The target is the DUF6892 domain-containing protein from Eubacteriales.

Target sequence: MQYQDKSGMFADYNFKLVVINGILDKQPSFEASLEKMKKRYVEPYEWYKNDEIIPEMAEFFAELTLTEEDLAQCTHLVFDGGSDIYFLLKPDWDGELEIFDVRSLAGVERLRNLRSVDWTSMCEPALLAPLRDSGIEVKD

Starting binder, the first template: SELEAEIAFLEFLIETRGKRIGELQEEIADLKRSRKDAAALERRYNRVLGATLHTIAEQMKKVAEAARRQ

Computed backbone of the complex, before any changes:
Amino acid sequence: MQYQDKSGMFADYNFKLVVINGILDKQPSFEASLEKMKKRYVEPYEWYKNDEIIPEMAEFFAELTLTEEDLAQCTHLVFDGGSDIYFLLKPDWDGELEIFDVRSLAGVERLRNLRSVDWTSMCEPALLAPLRDSGIEVKD
Amino acid sequence: SELEAEIAFLEFLIETRGKRIGELQEEIADLKRSRKDAAALERRYNRVLGATLHTIAEQMKKVAEAARRQ
């Protein structure tokens, strides 16, 4: 992955996407900004362009600083190829490439209310072992 | 018509993504018989399946919307 989290909260940009996905429907602090970005860059996206991520969307998420309230609302994470977040960066995403695969959960300690994780893909399952060891329910 | 165009695109997605899912399932079965990198391929299959289910669901919403506009 060529993008980095510029907020300094997470070591892995792709993990930051998983975290953001977990709060998209919880009225996050960035909701209005995200809606403006979606209308400008996601809605006009033409399918069958090559395998490019929308750079403006990727940078928006890279620069995003999640508030303490945002992080507190993240009680559940989903590691799945069909998560809404990926289609905000690449509307014709088909799951073939590993461009969104997560390689580090560093920063997960910021999610003080995290209680469960669903896993089907998007990382090696061994990556989740420390979460199980800390008492988080991992459904695989 | 718009409805017909959206239905045709849905049929295209089902055919192409369905063929790809079938190919990955067969490849997983072959690798499990050979005891090689089956786990990595199975994760790819699950990733493709997840993305496919999302895409089909979104296209079905578009078909429903187009039908309401007919």

The structures and the shifts in binding described here are all computed; none has been measured.

## Round 1: position 51

Claim: the Ala51Tyr variant is a better binder than the template. Agree or disagree?

Disagree; it is predicted to bind worse, so the template stays as it was. Ala51 sits on the binder's second helix, where its small side chain rests against the target's Trp93 and Asp94. In the variant, the model cannot settle where Tyr51 goes. Probably the bulky ring has no room at a spot that a methyl group fills.

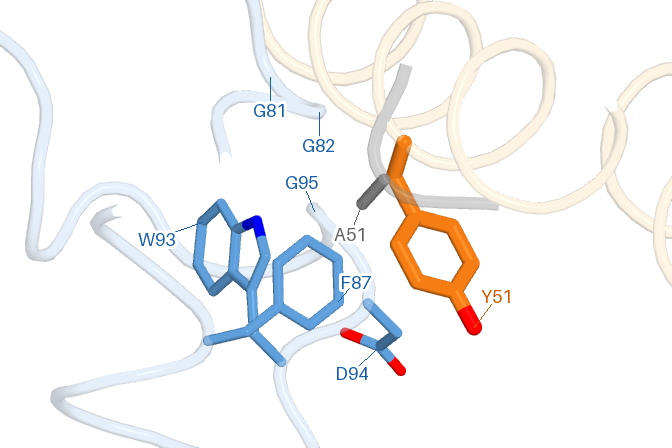
Ala51Tyr, with the old side chain in gray, the new one in orange and the target's Gly81, Gly82, Phe87, Trp93, Asp94 and Gly95 in blue. These views use one predicted model apiece and draw its polar contacts as dashes; the text follows the consensus of the predictions, so the two can differ.

## Round 2: position 48

Assess whether the Val48Lys variant is likely to gain or lose affinity for the target.

Likely to gain affinity, by the prediction, and Lys48 joins the template. Val48, on helix 2, lies against the target's Gly95 and Glu96. Lysine keeps both contacts and adds a salt bridge to Glu96, a sensible pairing of opposite charges. The gain has a price in the model: binder residues Phe9 and Arg20 lose their contacts with target Trp47 and Glu96, and Arg44 loses a hydrogen bond to the backbone of Glu96.

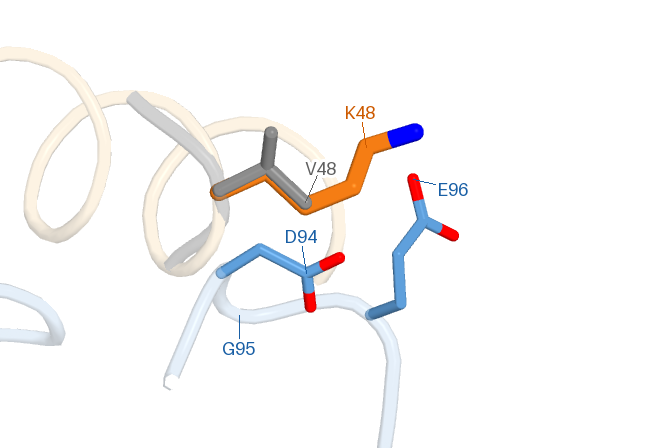
Val48Lys beside the target's Asp94, Gly95 and Glu96.

## Round 3: positions 48 and 51

I'd welcome your opinion on whether Lys48Val plus Ala51Pro pushes the affinity of the binder up or down.

Down, and by a large margin in the prediction; the template keeps Lys48 and Ala51. The first change undoes the previous round, giving up the salt bridge to the target's Glu96. The second puts proline in the middle of helix 2, where alanine touched Trp93 and Asp94. Neither new side chain is placed with confidence. Proline generally disrupts helices, which may account for much of the drop, but the pair was tested only together.

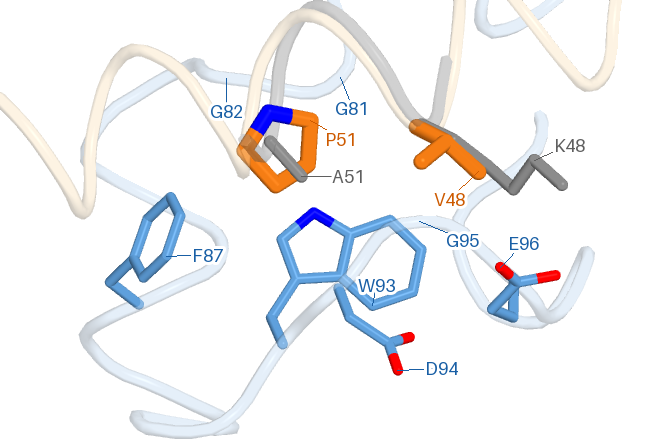
Ala51Pro and Lys48Val, with the target's Gly81, Gly82, Phe87, Trp93, Asp94, Gly95 and Glu96.

## Round 4: positions 46 and 48

Claim: the variant with Asn46Arg and Lys48Tyr is a better binder than the template. Agree or disagree?

Agree, it is predicted to bind far better, and both changes are carried forward. On helix 2, Asn46 had a hydrogen bond to the backbone of the target's Thr120; Arg46 lies against Thr120 instead. Tyr48 gives up lysine's salt bridge to Glu96 but rests on Asp94 and Glu96. Elsewhere, Phe9 regains target Trp47, Arg20 regains its salt bridge to Glu96, and Arg17 gains a hydrogen bond to the target's own Tyr48. Larger side chains may simply cover more of the target here, though the round cannot divide the credit.

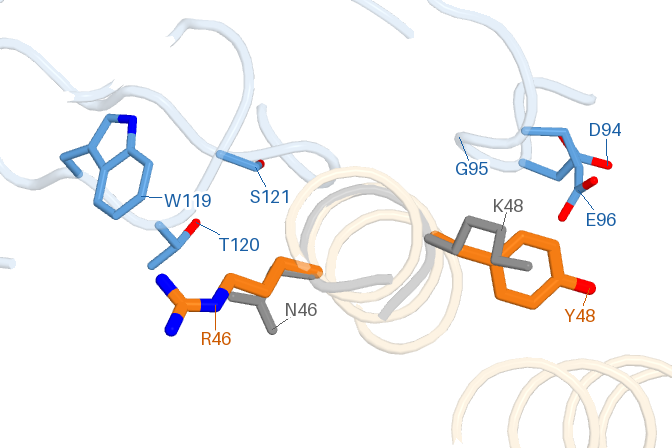
Lys48Tyr and Asn46Arg, near the target's Asp94, Gly95, Glu96, Trp119, Thr120 and Ser121.

## Round 5: positions 20 and 51

Assess whether the variant with Arg20His and Ala51Ser is likely to gain or lose affinity for the target.

Likely to lose affinity, and a lot of it, according to the model; the template is unchanged. Arg20, on helix 1, holds a salt bridge to the target's Glu96, while Ala51 touches Asp94. Neither replacement is confidently placed. Histidine is less reliably charged than arginine, so a weaker partner for Glu96 is a plausible cause, but the serine could share the blame.

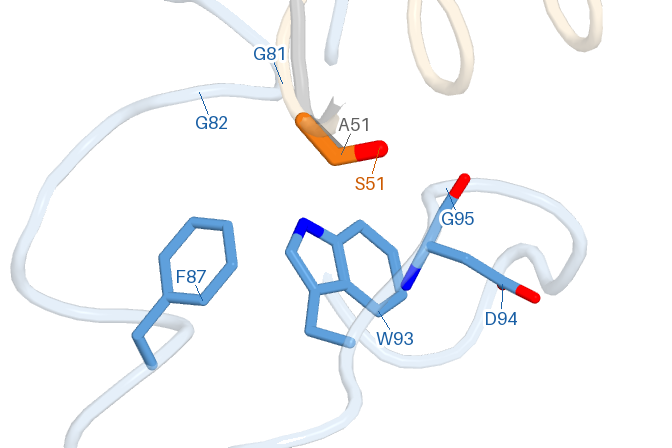
Ala51Ser, with the target's Gly81, Gly82, Phe87, Trp93, Asp94 and Gly95.

## Round 6: position 57

I'd welcome your opinion on whether Ala57Arg pushes the affinity of the binder up or down.

Up, the prediction says, so Arg57 enters the template. The contacts do not explain why. Position 57, on helix 2, has no steady contact with the target before or after the change. The one difference listed at the interface is that binder residue Arg46 now also lies against the target's Trp119, and nothing shows how Arg57 would bring that about.

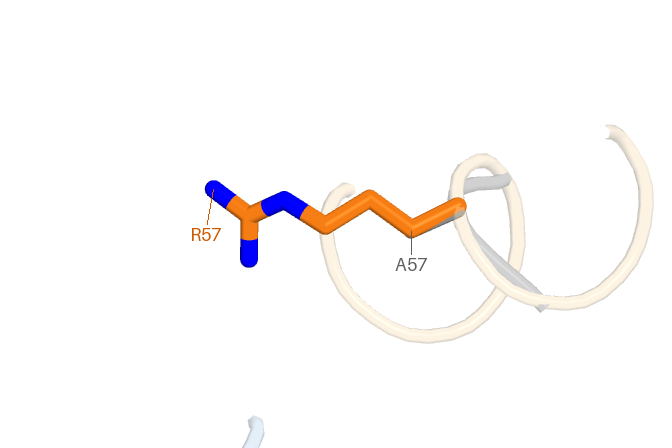
Ala57Arg, with no target residue close enough to be drawn.

## Round 7: position 47

Claim: the Arg47Phe variant is a better binder than the template. Agree or disagree?

Disagree; it is predicted to bind far worse, and Arg47 stays. This helix 2 arginine is the busiest residue in the interface. It lies against the target's Trp93, Gly95, Glu98 and Met122, makes hydrogen bonds to the backbone of Gly95, Glu96 and Leu97, and forms a salt bridge with Asp101. Phenylalanine has neither the charge nor the polar groups for those bonds, and the model finds no settled place for it.

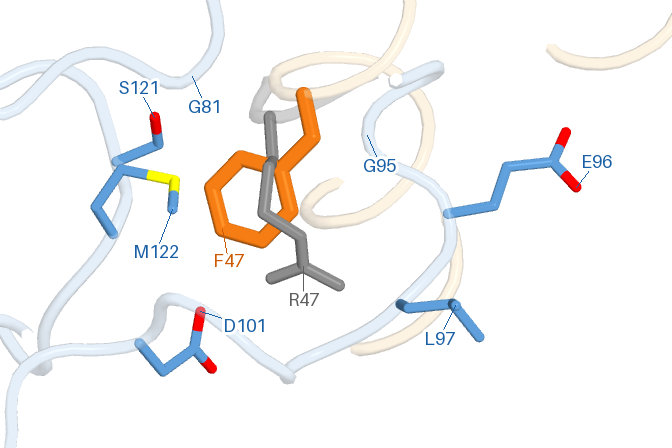
Arg47Phe, facing the target's Gly81, Gly95, Glu96, Leu97, Asp101, Ser121 and Met122.

## Round 8: position 20

Assess whether the Arg20Asn variant is likely to gain or lose affinity for the target.

Likely to lose affinity, with a large predicted drop; the template keeps Arg20. The arginine's salt bridge to the target's Glu96 disappears, and Asn20 finds no steady contact of its own. Asparagine is shorter and uncharged, which probably explains the loss. Binder residue Arg44 also drops its hydrogen bond to the backbone of Glu96, while Ala51 picks up a touch on Trp93 that evidently does not compensate.

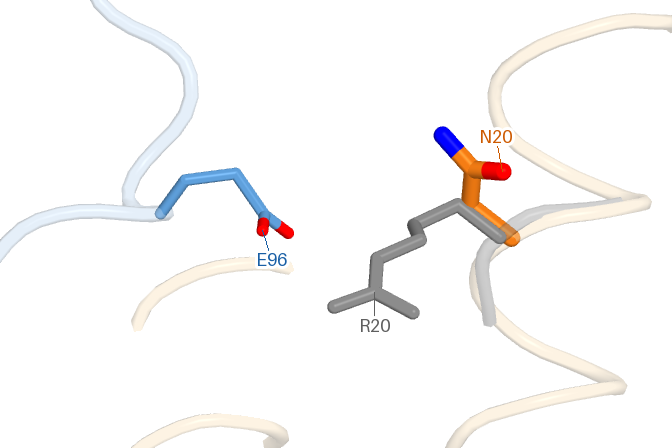
Arg20Asn and the target's Glu96.

## Round 9: position 9

I'd welcome your opinion on whether Phe9Tyr pushes the affinity of the binder up or down.

Down, and far down in the prediction, so Phe9 remains. Phe9, on helix 1, rests against the target's Trp47, and the tyrosine loses that contact. The two side chains differ by a single hydroxyl, so a polar group may be unwelcome at this greasy contact. Neighbors shift too: Thr55 leaves Trp47 and Arg43 leaves Trp119, while Arg44 settles against Glu96.

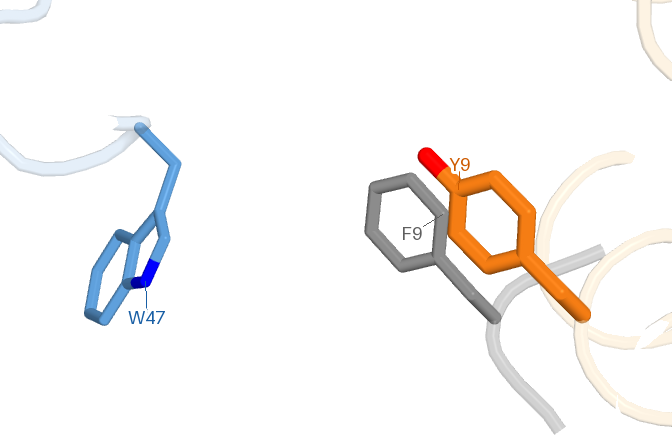
Phe9Tyr and the target's Trp47.

## Round 10: positions 43 and 47

Claim: the variant with Arg43Pro and Arg47Met is a better binder than the template. Agree or disagree?

Disagree; the prediction is for far worse binding, and both arginines stay. In the template, Arg43 lies against the target's Trp119 and Glu124 and forms a salt bridge with Glu124; Pro43 grazes only Ser121. Met47 still reaches Trp93, Gly95 and Met122 but loses arginine's hydrogen bonds and its salt bridge to Asp101. The binder also shifts on the target, and Arg44 loses its bonds to Glu96. Missing positive charge is a likely factor, but the two changes cannot be separated.

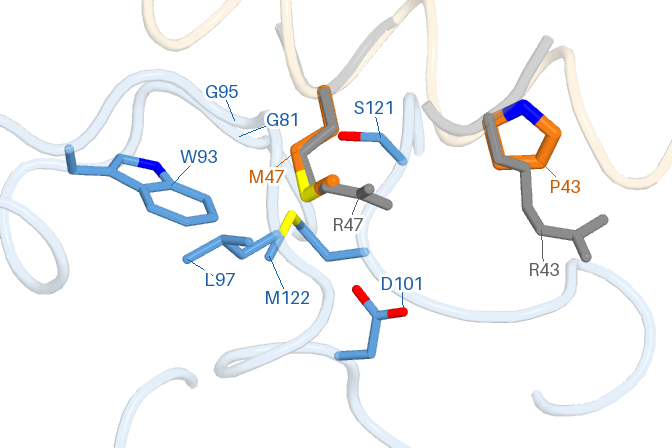
Arg47Met and Arg43Pro, with the target's Gly81, Trp93, Gly95, Leu97, Asp101, Ser121 and Met122.

## Round 11: position 20

Assess whether the Arg20Gln variant is likely to gain or lose affinity for the target.

Likely to lose affinity, again by a large predicted margin, and the template stands. Glutamine is longer than the asparagine tried earlier, yet it too loses the link to the target's Glu96 and gains no steady contact. That suggests charge matters here, not just polarity. Arg44's hydrogen bond to the backbone of Glu96 and Arg46's contact with Trp119 are also lost.

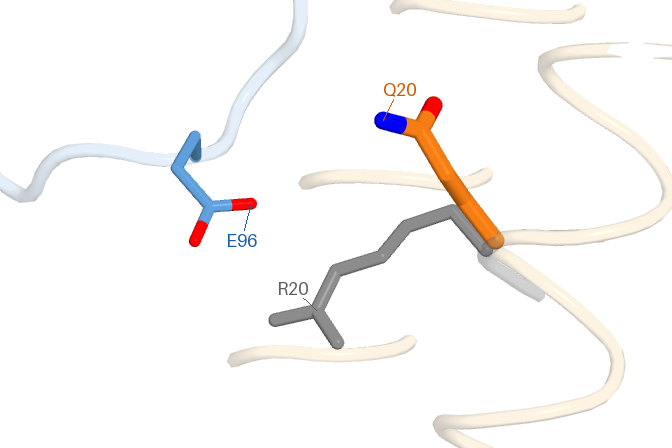
Arg20Gln and the target's Glu96.

## Round 12: position 9

I'd welcome your opinion on whether Phe9Ala pushes the affinity of the binder up or down.

Down, with another large predicted loss; Phe9 stays in the template. Alanine is nonpolar, like phenylalanine, but it is much smaller and has no ring, and its contact with the target's Trp47 is gone. Being greasy is apparently not enough at this spot: the side chain probably needs the size to reach the tryptophan as well.

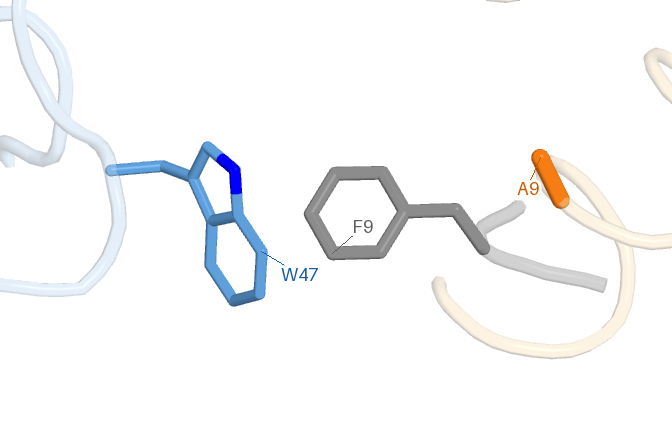
Phe9Ala and the target's Trp47.

## Round 13: position 48

Claim: the Tyr48Phe variant is a better binder than the template. Agree or disagree?

Disagree; it's predicted to be about equal, and the template keeps Tyr48. The binder's Tyr48 lies against the target's Asp94, Gly95 and Glu96. Phe48 still covers Asp94 and Glu96, and Arg44 now rests against Glu96 as well. Since removing the hydroxyl costs so little, the aromatic ring is probably what counts.

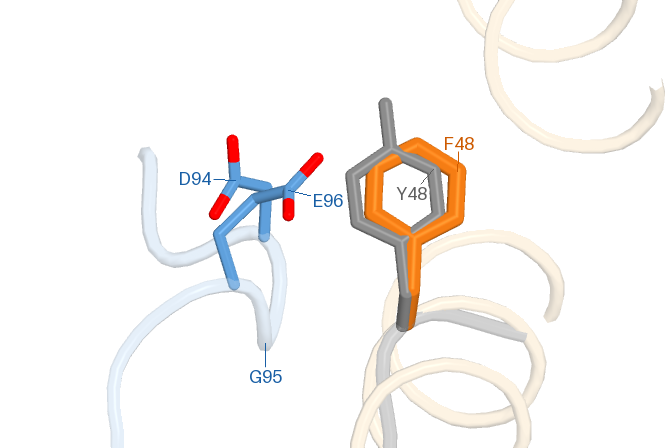
Tyr48Phe, against the target's Asp94, Gly95 and Glu96.

## Round 14: position 46

Assess whether the Arg46Lys variant is likely to gain or lose affinity for the target.

Likely neither; affinity probably holds, by the prediction, and the template keeps Arg46. The arginine lies against the target's Trp119 and Thr120 and has a hydrogen bond to the backbone of Thr120. Lys46 makes only slight contact with Thr120 and Ser121. So those lost contacts seem to carry little weight. Both side chains are long and positively charged, which may be what they usefully share.

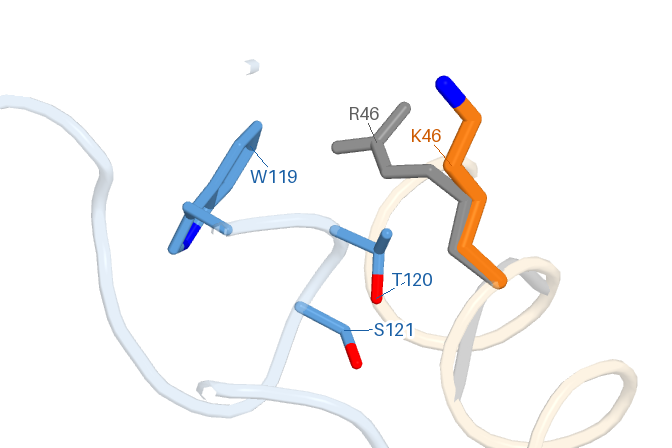
Arg46Lys, near the target's Trp119, Thr120 and Ser121.

## Round 15: positions 20 and 50

I'd welcome your opinion on whether Arg20Ala plus Gly50Asp pushes the affinity of the binder up or down.

Down, and the predicted fall is large; the template is kept. Ala20 cannot form arginine's salt bridge to the target's Glu96. Gly50, on helix 2, only skims Asp80, Gly81 and Gly82, and aspartate there would bring negative charge near the negative Asp80. Neither new side chain is confidently placed. Losing Arg20 was costly in earlier rounds, so it may suffice as a cause; the effect of Asp50 remains unknown.

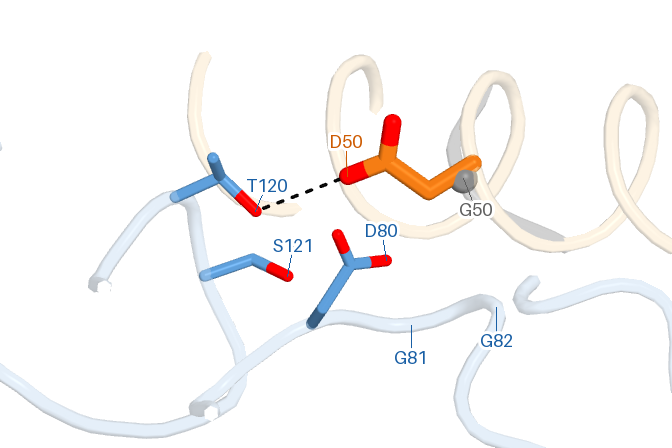
Gly50Asp, with the target's Asp80, Gly81, Gly82, Thr120 and Ser121.

## Round 16: position 48

Claim: the Tyr48Gln variant is a better binder than the template. Agree or disagree?

Disagree; it is predicted to bind far worse, so Tyr48 stays. Gln48 is not idle: it makes a hydrogen bond to the backbone of the target's Asp94 and lies against Gly95 and Glu96. But it lacks an aromatic ring, which probably matters, given how well phenylalanine did here. Phe9 also loses Trp47, and Arg20 and Arg44 each lose a bond to Glu96.

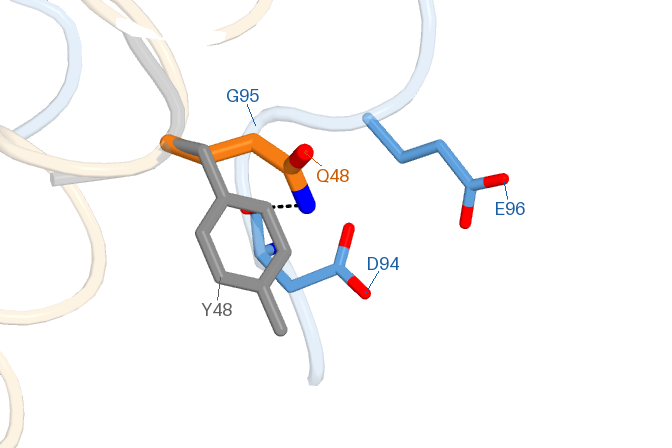
Tyr48Gln, beside the target's Asp94, Gly95 and Glu96.

## Round 17: positions 46 and 47

Assess whether the variant with Arg46Ile and Arg47Ser is likely to gain or lose affinity for the target.

Likely to lose affinity, heavily so in the prediction, and the template is retained. Ile46 still touches the target's Thr120 but loses Trp119 and the backbone hydrogen bond. Ser47 keeps only Gly95, giving up the salt bridge to Asp101 and the rest of arginine's network. New contacts by Arg43 and Arg44 do not make up for this. Serine's short, uncharged side chain is a likely culprit, though isoleucine may contribute.

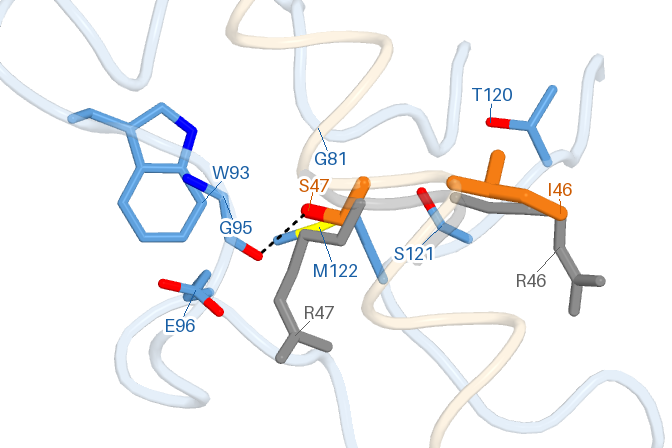
Arg47Ser and Arg46Ile, with the target's Gly81, Trp93, Gly95, Glu96, Thr120, Ser121 and Met122.

## The best design

The best design is the template as it stood after Ala57Arg. It differs from the starting binder by Asn46Arg, Val48Tyr and Ala57Arg, and is predicted to bind far better.

Final binder: SELEAEIAFLEFLIETRGKRIGELQEEIADLKRSRKDAAALERRYRRYLGATLHTIREQMKKVAEAARRQ

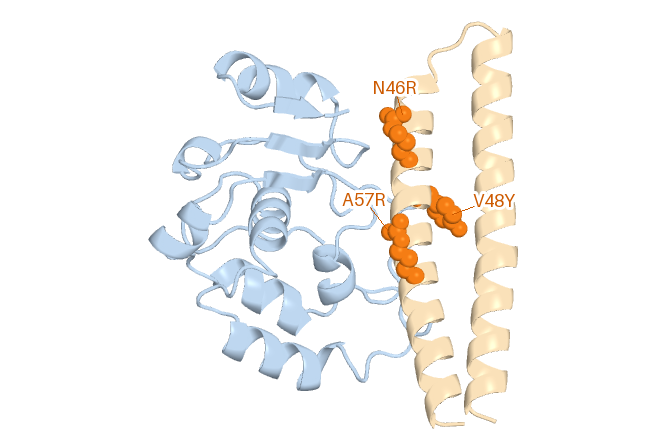
The whole final complex, with the target in pale blue, the binder in pale orange and the side chains that differ from the start as orange spheres.

## What does this target want from a binder?

The predictions favor positive charge facing the target's acidic loop. Arg47 is central, and every replacement tried does far worse, though only phenylalanine was tested alone. Arg20 needs its charge for Glu96: asparagine and glutamine each fail alone, and histidine and alanine fail in pairs. Arg43 and Arg44 also pair with acids, Glu124 and Glu96, but Arg44 was never changed and Arg43 only alongside Arg47.

Position 9 favors phenylalanine against Trp47, with neither an added hydroxyl nor a cut to alanine tolerated. Position 48 favors an aromatic ring, tyrosine or phenylalanine; lysine improves on valine, and glutamine is poor despite its hydrogen bond. Position 46 accepts arginine or lysine equally, while isoleucine is unproven because it came with the loss of Arg47.

Position 51 is best left as alanine: tyrosine does worse alone, and proline and serine fall far behind in combinations. Avoid acid at position 50 as a precaution, not as a proven rule. Arg57 is favored for reasons the contacts don't reveal. His54, which bonds with Asp84 and the backbone of Gly82, was never tested, so its importance remains an open question.